# Mutating a helical minibinder against an F-box protein

The surface covered by the binder was a patchwork of loops, strands and helices, with hydrophobic side chains lying among charged ones. It belonged to an F-box domain-containing protein from Pentapetalae, and the 73-residue minibinder lay across it mainly through its second helix.

Target sequence: MEHDETTKWEELDIDILVKIFQRFDVFELTSGIGHICSTWRLAACDPLLWKTLDLSMLRSNFIKIPLEPYVYVDGRSDKQLTRLLKIALNLSRGSITTLIFHFNLYVSDDQLTYTAERTPNLKRLVLPAWNRIKRTGICKAISKWNNLESLTMPSIANPPYFMEEISKHCKKFSELKIMGPCDMLCVQTLIRCVPNLKVLSLRVSIVYKDALLLILNGLKNLEVLNISHSLIIDAPPPPATRKVVTELDDSIFKKASRLRQFLTCMDDESCIMCHRMKLDEGLVRWYKYEEGLWKEDEVKSLAV

Starting binder: MEETLKEIRELKKQIAEIRQELKDNPNDEDERRILKFELDDLIFELQNAIVQLVKEVRKAGGSDDDVIALLFR

Predicted starting complex, target first:
Amino acid sequence: MEHDETTKWEELDIDILVKIFQRFDVFELTSGIGHICSTWRLAACDPLLWKTLDLSMLRSNFIKIPLEPYVYVDGRSDKQLTRLLKIALNLSRGSITTLIFHFNLYVSDDQLTYTAERTPNLKRLVLPAWNRIKRTGICKAISKWNNLESLTMPSIANPPYFMEEISKHCKKFSELKIMGPCDMLCVQTLIRCVPNLKVLSLRVSIVYKDALLLILNGLKNLEVLNISHSLIIDAPPPPATRKVVTELDDSIFKKASRLRQFLTCMDDESCIMCHRMKLDEGLVRWYKYEEGLWKEDEVKSLAV
Amino acid sequence: MEETLKEIRELKKQIAEIRQELKDNPNDEDERRILKFELDDLIFELQNAIVQLVKEVRKAGGSDDDVIALLFR
Repeated sequence: MEHDETTKWEELDIDILVKIFQRFDVFELTSGIGHICSTWRLAACDPLLWKTLDLSMLRSNFIKIPLEPYVYVDGRSDKQLTRLLKIALNLSRGSITTLIFHFNLYVSDDQLTYTAERTPNLKRLVLPAWNRIKRTGICKAISKWNNLESLTMPSIANPPYFMEEISKHCKKFSELKIMGPCDMLCVQTLIRCVPNLKVLSLRVSIVYKDALLLILNGLKNLEVLNISHSLIIDAPPPPATRKVVTELDDSIFKKASRLRQFLTCMDDESCIMCHRMKLDEGLVRWYKYEEGLWKEDEVKSLAV
Repeated sequence: MEETLKEIRELKKQIAEIRQELKDNPNDEDERRILKFELDDLIFELQNAIVQLVKEVRKAGGSDDDVIALLFR
């Protein structure tokens, strides 16, 4: 009786098993179902299950200690993230094309390079804000992602030196989403390395006005530009101090008229994000995401 | 590990420079807002670097006390 029931489960058509597994979340898929029998292992490795590895349901793996400026990774939670990555990357067998990390996961250089070695077909990568990726690590990872089209990397080096590696290895690359800073050097790097960029998001960023003008004039294939909730800076030559731009002038909108979308929310009276960015002393963009505010707004940003 | 410590020292230096600039500009509201935004970015980067140092020390078999000793040298 139990033997017969076990035989029936083992004799299920692999296509039926895959349909059942498509309803599983990442925790269920990595729970060990691939060790039940050889048919279940094959089904758990099916590429249909692994096109998107979405880790956005995970919570942060770090703890802020109230000592300036200390925070540390919870070792148990970090080991769980590492185990989940190892299992998922093994089961997916190189088929992942979209990888999404939750904004508040910490991802180390070792975790990223391990992932890159096992995701050769990656097209879209969403990195968390929390990462400390060495130049050599990010460059090694990019060299594995010859099909990469889109990178979201909120915390990015300035200038973004790894764009040279993208230009060498990622010939299909067209979409960059960062949270700044964006100055002339950053934009000059983008124009040199990824002149065919179609989508640029500088949400919740410092953006220099001269850099904004260079984006509009120099990225000639740009279709979508998002500068919503950003601090726009006019920096005259010294000894004059920098000024915050409160309204974009009509000449900027005229230059942006060729864009399919120009997203510019700067309305601190009616937009809760802009209001908080004006009043809060800088922590909104990195920490208040866990209160749900970022998730609602981020869905639209990721769609762009 | 030595690379991460060098980055932490550089970030601490940049943070100290911005804190001094804030003291030097008590009445320029725009500059102060920009400086505070930049300061919070540097503090965030420093926190990222400290988490990396913790992971590197643990990988080498060290304790969290070793991390504290390295940060306050």

The structures and binding effects that follow, however plausible, were all computed rather than measured. Each round mutated the parent, meaning the best binder so far.

## Round 1: E3→D and D41→T

According to the prediction, the E3→D, D41→T variant bound the target worse than the parent. Binder D41 had made a salt bridge to target R285 and a hydrogen bond to target W286, whereas threonine only grazed the arginine. Binder position 3 had no lasting contact either way, so the threonine was the likelier cause. The parent stayed.

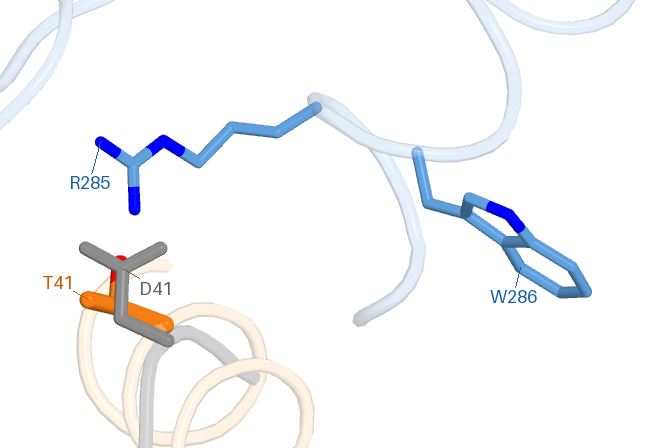
D41→T beside target R285 and W286, with the old side chain gray, the new one orange and target residues blue. Throughout, dashed lines are the polar contacts of just the one model drawn; a bond that most other predictions lack is treated as absent in the text.

## Round 2: F44→H and K55→D

Predicted affinity after F44→H and K55→D stood above that of the parent. Histidine still rested against target A129, W130 and W286, and added hydrogen bonds to target S155 and the A129 backbone. Binder position 55 traded a salt bridge with target D78 for one with target R132. Either mutation could have helped, and both were carried forward.

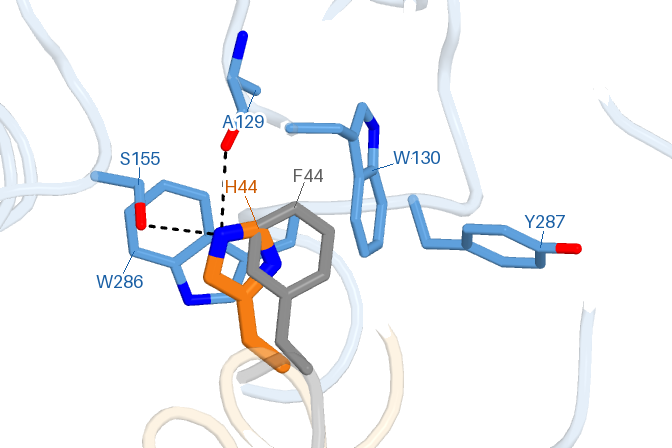
F44→H among target A129, W130, S155, W286 and Y287.

## Round 3: I34→M and D41→E

The computed verdict on I34→M and D41→E was greatly reduced binding. Methionine kept target I233 and R242 but exchanged V244 for K243. The longer glutamate held the bridge to target R285 and lost the hydrogen bond to W286. Preserving hydrophobicity and charge was apparently not enough, and the pair was dropped.

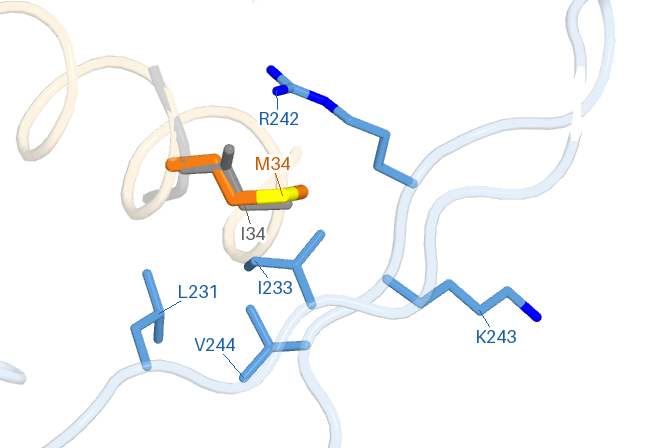
I34→M near target I233, R242, K243 and V244.

## Round 4: K36→S and H44→N

The K36→S, H44→N variant was predicted to bind less well than the parent. Serine gave up the salt bridge to target E281. Asparagine hydrogen-bonded to target S155 and Y287 but let go of A129 and W130. The missing charge, the missing ring or both may have mattered, and neither mutation was kept.

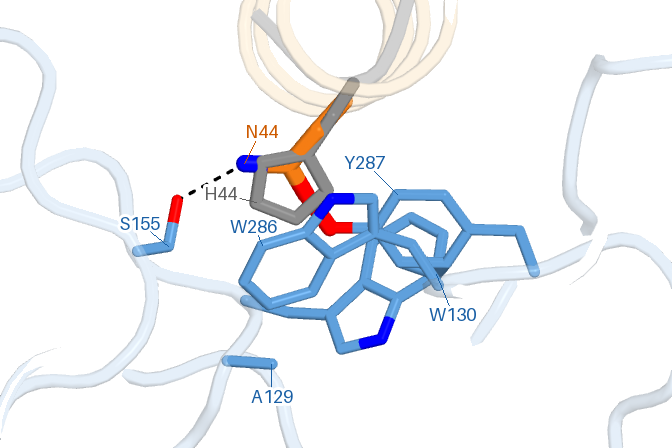
H44→N among target A129, W130, S155, W286 and Y287.

## Round 5: I34→F and V51→I

Modelled affinity after I34→F and V51→I fell far below the parent's. Both larger side chains found new neighbours: target I206 and Y208 for phenylalanine, target Y72 and V73 for isoleucine. However, binder E38 lost its bridge to target R242, and binder N48 its hydrogen bond to target N131. The added bulk may have disturbed these polar pairings. The parent remained.

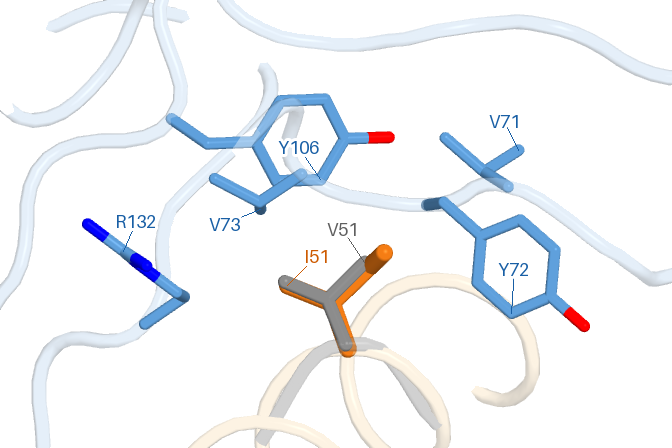
V51→I beside target V71, Y72, V73, Y106 and R132.

## Round 6: F37→N and D55→A

For F37→N and D55→A, the predicted verdict was much weaker binding. Binder F37 had nestled among target residues including I206, L231 and M277, while binder D55 had paired with target R132. The variant could not be placed reliably, so blaming either loss was only an inference. It was set aside.

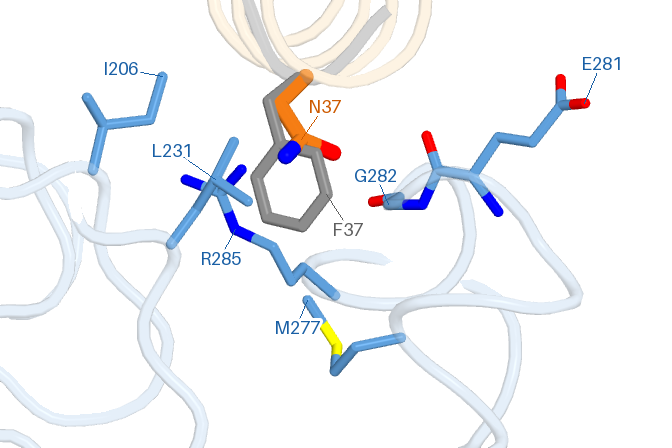
F37→N, laid onto the parent's pose, near target I206, L231, M277 and R285.

## Round 7: F37→W and V51→G

According to the prediction, the F37→W, V51→G variant bound better than the parent. Tryptophan retained most of the phenylalanine's neighbours and also reached target V204, S205 and S230, suggesting a better-filled pocket. Glycine surrendered most of the valine's contacts, but nearby binder Q47 gained contacts with target V71 and Y106. The credit could not be divided, and both mutations entered the parent.

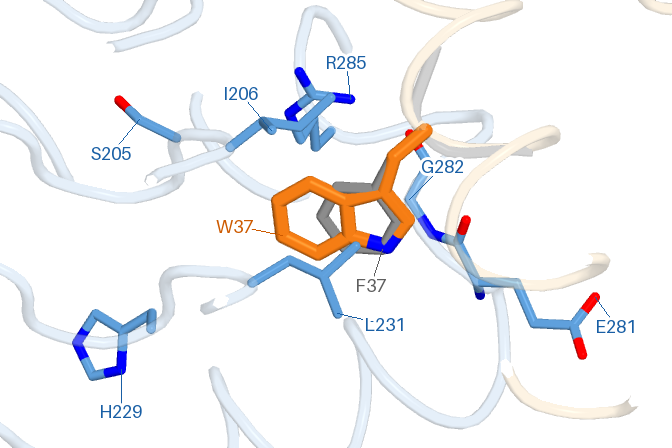
F37→W among target S205, I206, L231, G282 and R285.

## Round 8: R33→T and F72→R

Expected affinity after R33→T and F72→R stood about level with the parent's. Threonine still touched target L231 and swapped K278 for V244. In the binder's third helix, arginine abandoned the phenylalanine's contacts with target L67 and Y70, hinting that these were dispensable. The parent was retained.

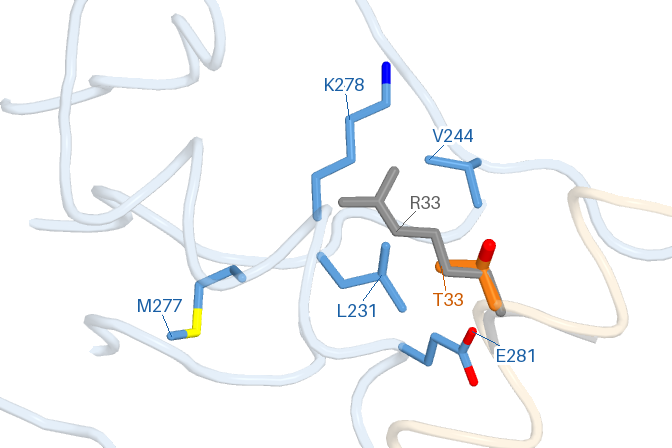
R33→T near target L231, V244 and K278.

## Round 9: D41→F and F72→R

The modelled verdict on D41→F and F72→R was essentially unchanged binding. Binder position 41 lost its polar links to target R285 and W286, but the new ring leaned against target G180, P181 and I206. That packing may have supplied compensation that threonine had not. Binder R72 again found no stable partner, and neither mutation was adopted.

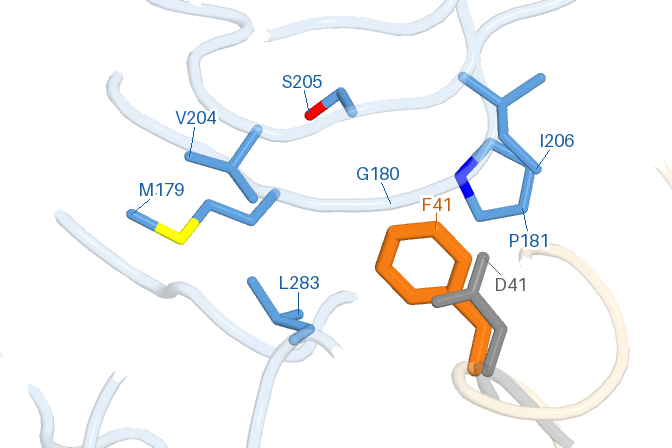
D41→F beside target G180, P181 and I206.

## Round 10: K13→R and E45→D

The K13→R, E45→D variant was predicted to bind much as the parent did. Neither binder position had a persistent contact in the parent, and the new aspartate merely brushed target S155. These charge-preserving mutations probably had little to disturb, and the parent stayed.

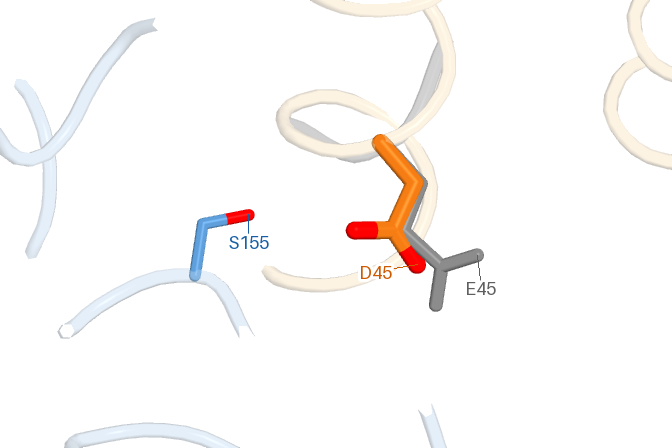
E45→D beside target S155.

## Round 11: W37→S and K59→I

Computed affinity after W37→S and K59→I lay far below that of the parent. Serine removed the large ring from the target pocket, and isoleucine removed the charge that had paired with target D110. No trustworthy pose emerged, and the pair was discarded. As in round 6, a small polar residue at binder position 37 was suspect, though never tested alone.

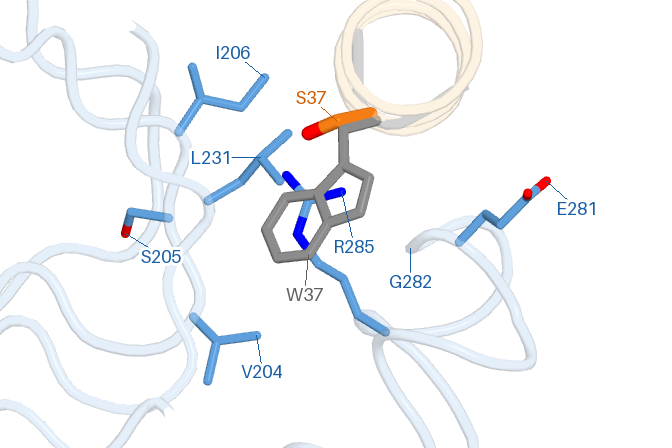
W37→S, laid onto the parent's pose, near target V204, I206, L231 and R285.

## Round 12: I34→Q and F72→A

The predicted verdict on I34→Q and F72→A was sharply reduced binding. Glutamine lost the isoleucine's hold on target I233, R242 and V244, the binder shifted, and its D30 parted from target K243 and V244. Alanine only skimmed target P66. Since binder F72 had been replaced before without evident cost, glutamine was the likelier cause. Both mutations were left behind.

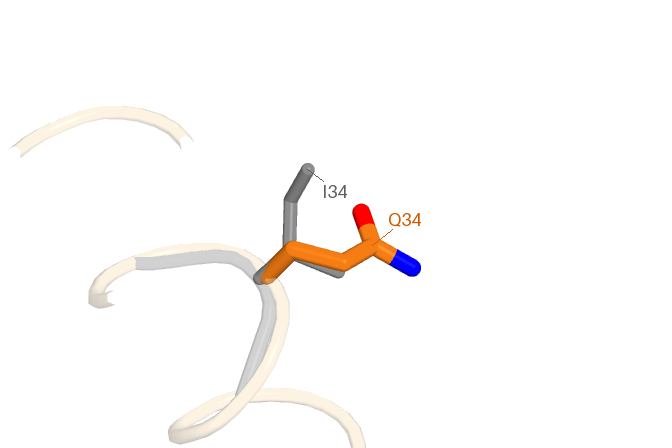
I34→Q, with the parent laid onto the new pose and no target residue close enough to draw.

## Round 13: E31→L and F72→G

By the prediction, the E31→L, F72→G variant bound about as well as the parent. Leucine gave up a salt bridge to target R242, and glycine left target L67 and Y70. Those contacts were perhaps minor, or offset by gains such as a hydrogen bond from binder D28 to target T241. The parent was unchanged.

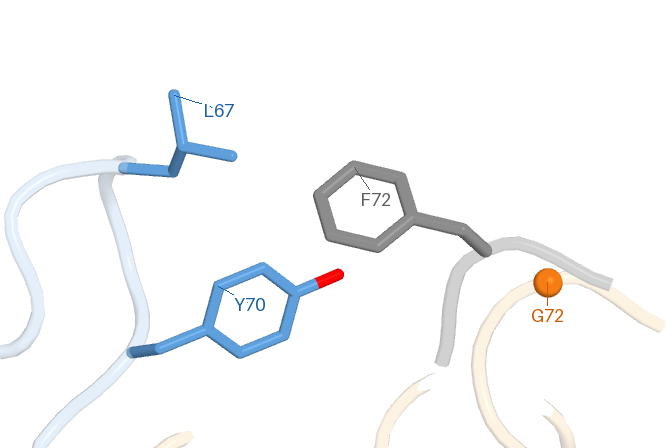
F72→G beside target L67 and Y70.

## Round 14: N48→Y and D64→S

Predicted affinity after N48→Y and D64→S stood below the parent's. Tyrosine lay against target N131 but lacked the asparagine's hydrogen bonds to that residue's backbone and to target S155. Serine lost a hydrogen bond to target Y72, and the salt bridges of binder K36 and D55 also vanished. These polar losses plausibly explained the decline, and the pair was rejected.

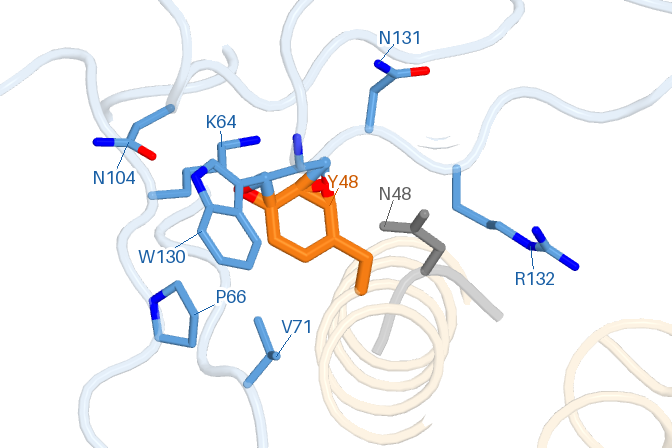
N48→Y near target W130, N131 and R132.

## What the target wanted

The best design came from round 7 and carried F37→W, F44→H, V51→G and K55→D. It was predicted to bind far better than the start, with a confidently modelled interface.

Final binder: MEETLKEIRELKKQIAEIRQELKDNPNDEDERRILKWELDDLIHELQNAIGQLVDEVRKAGGSDDDVIALLFR

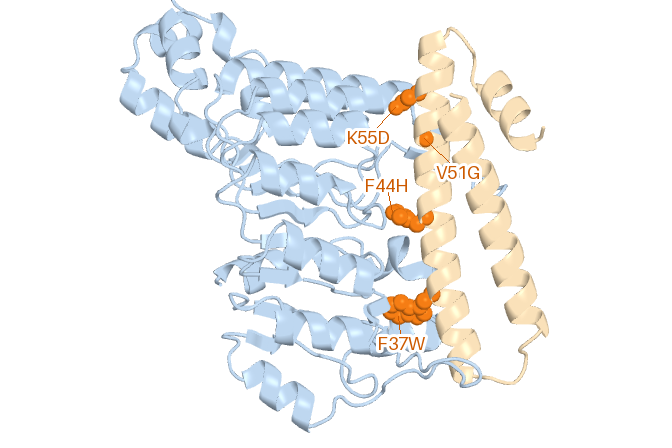
The final complex, with the target pale blue, the binder pale orange and side chains that differ from the start as orange spheres.

Because mutations came in pairs, preferences at single positions remained inferences. Along the binder's second helix, the predictions favored isoleucine at 34, a large aromatic at 37 and a hydrogen-bonding ring at 44, accompanied by glycine at 51 and aspartate at 55. They also favored keeping binder K36, N48 and, in the third helix, D64. Binder position 41 accepted aspartate or phenylalanine, while 13, 31, 33, 45 and 72 tolerated the substitutions in the neutral rounds. Above all, the predictions argued against small polar residues at binder position 37, and against methionine, phenylalanine or glutamine at 34.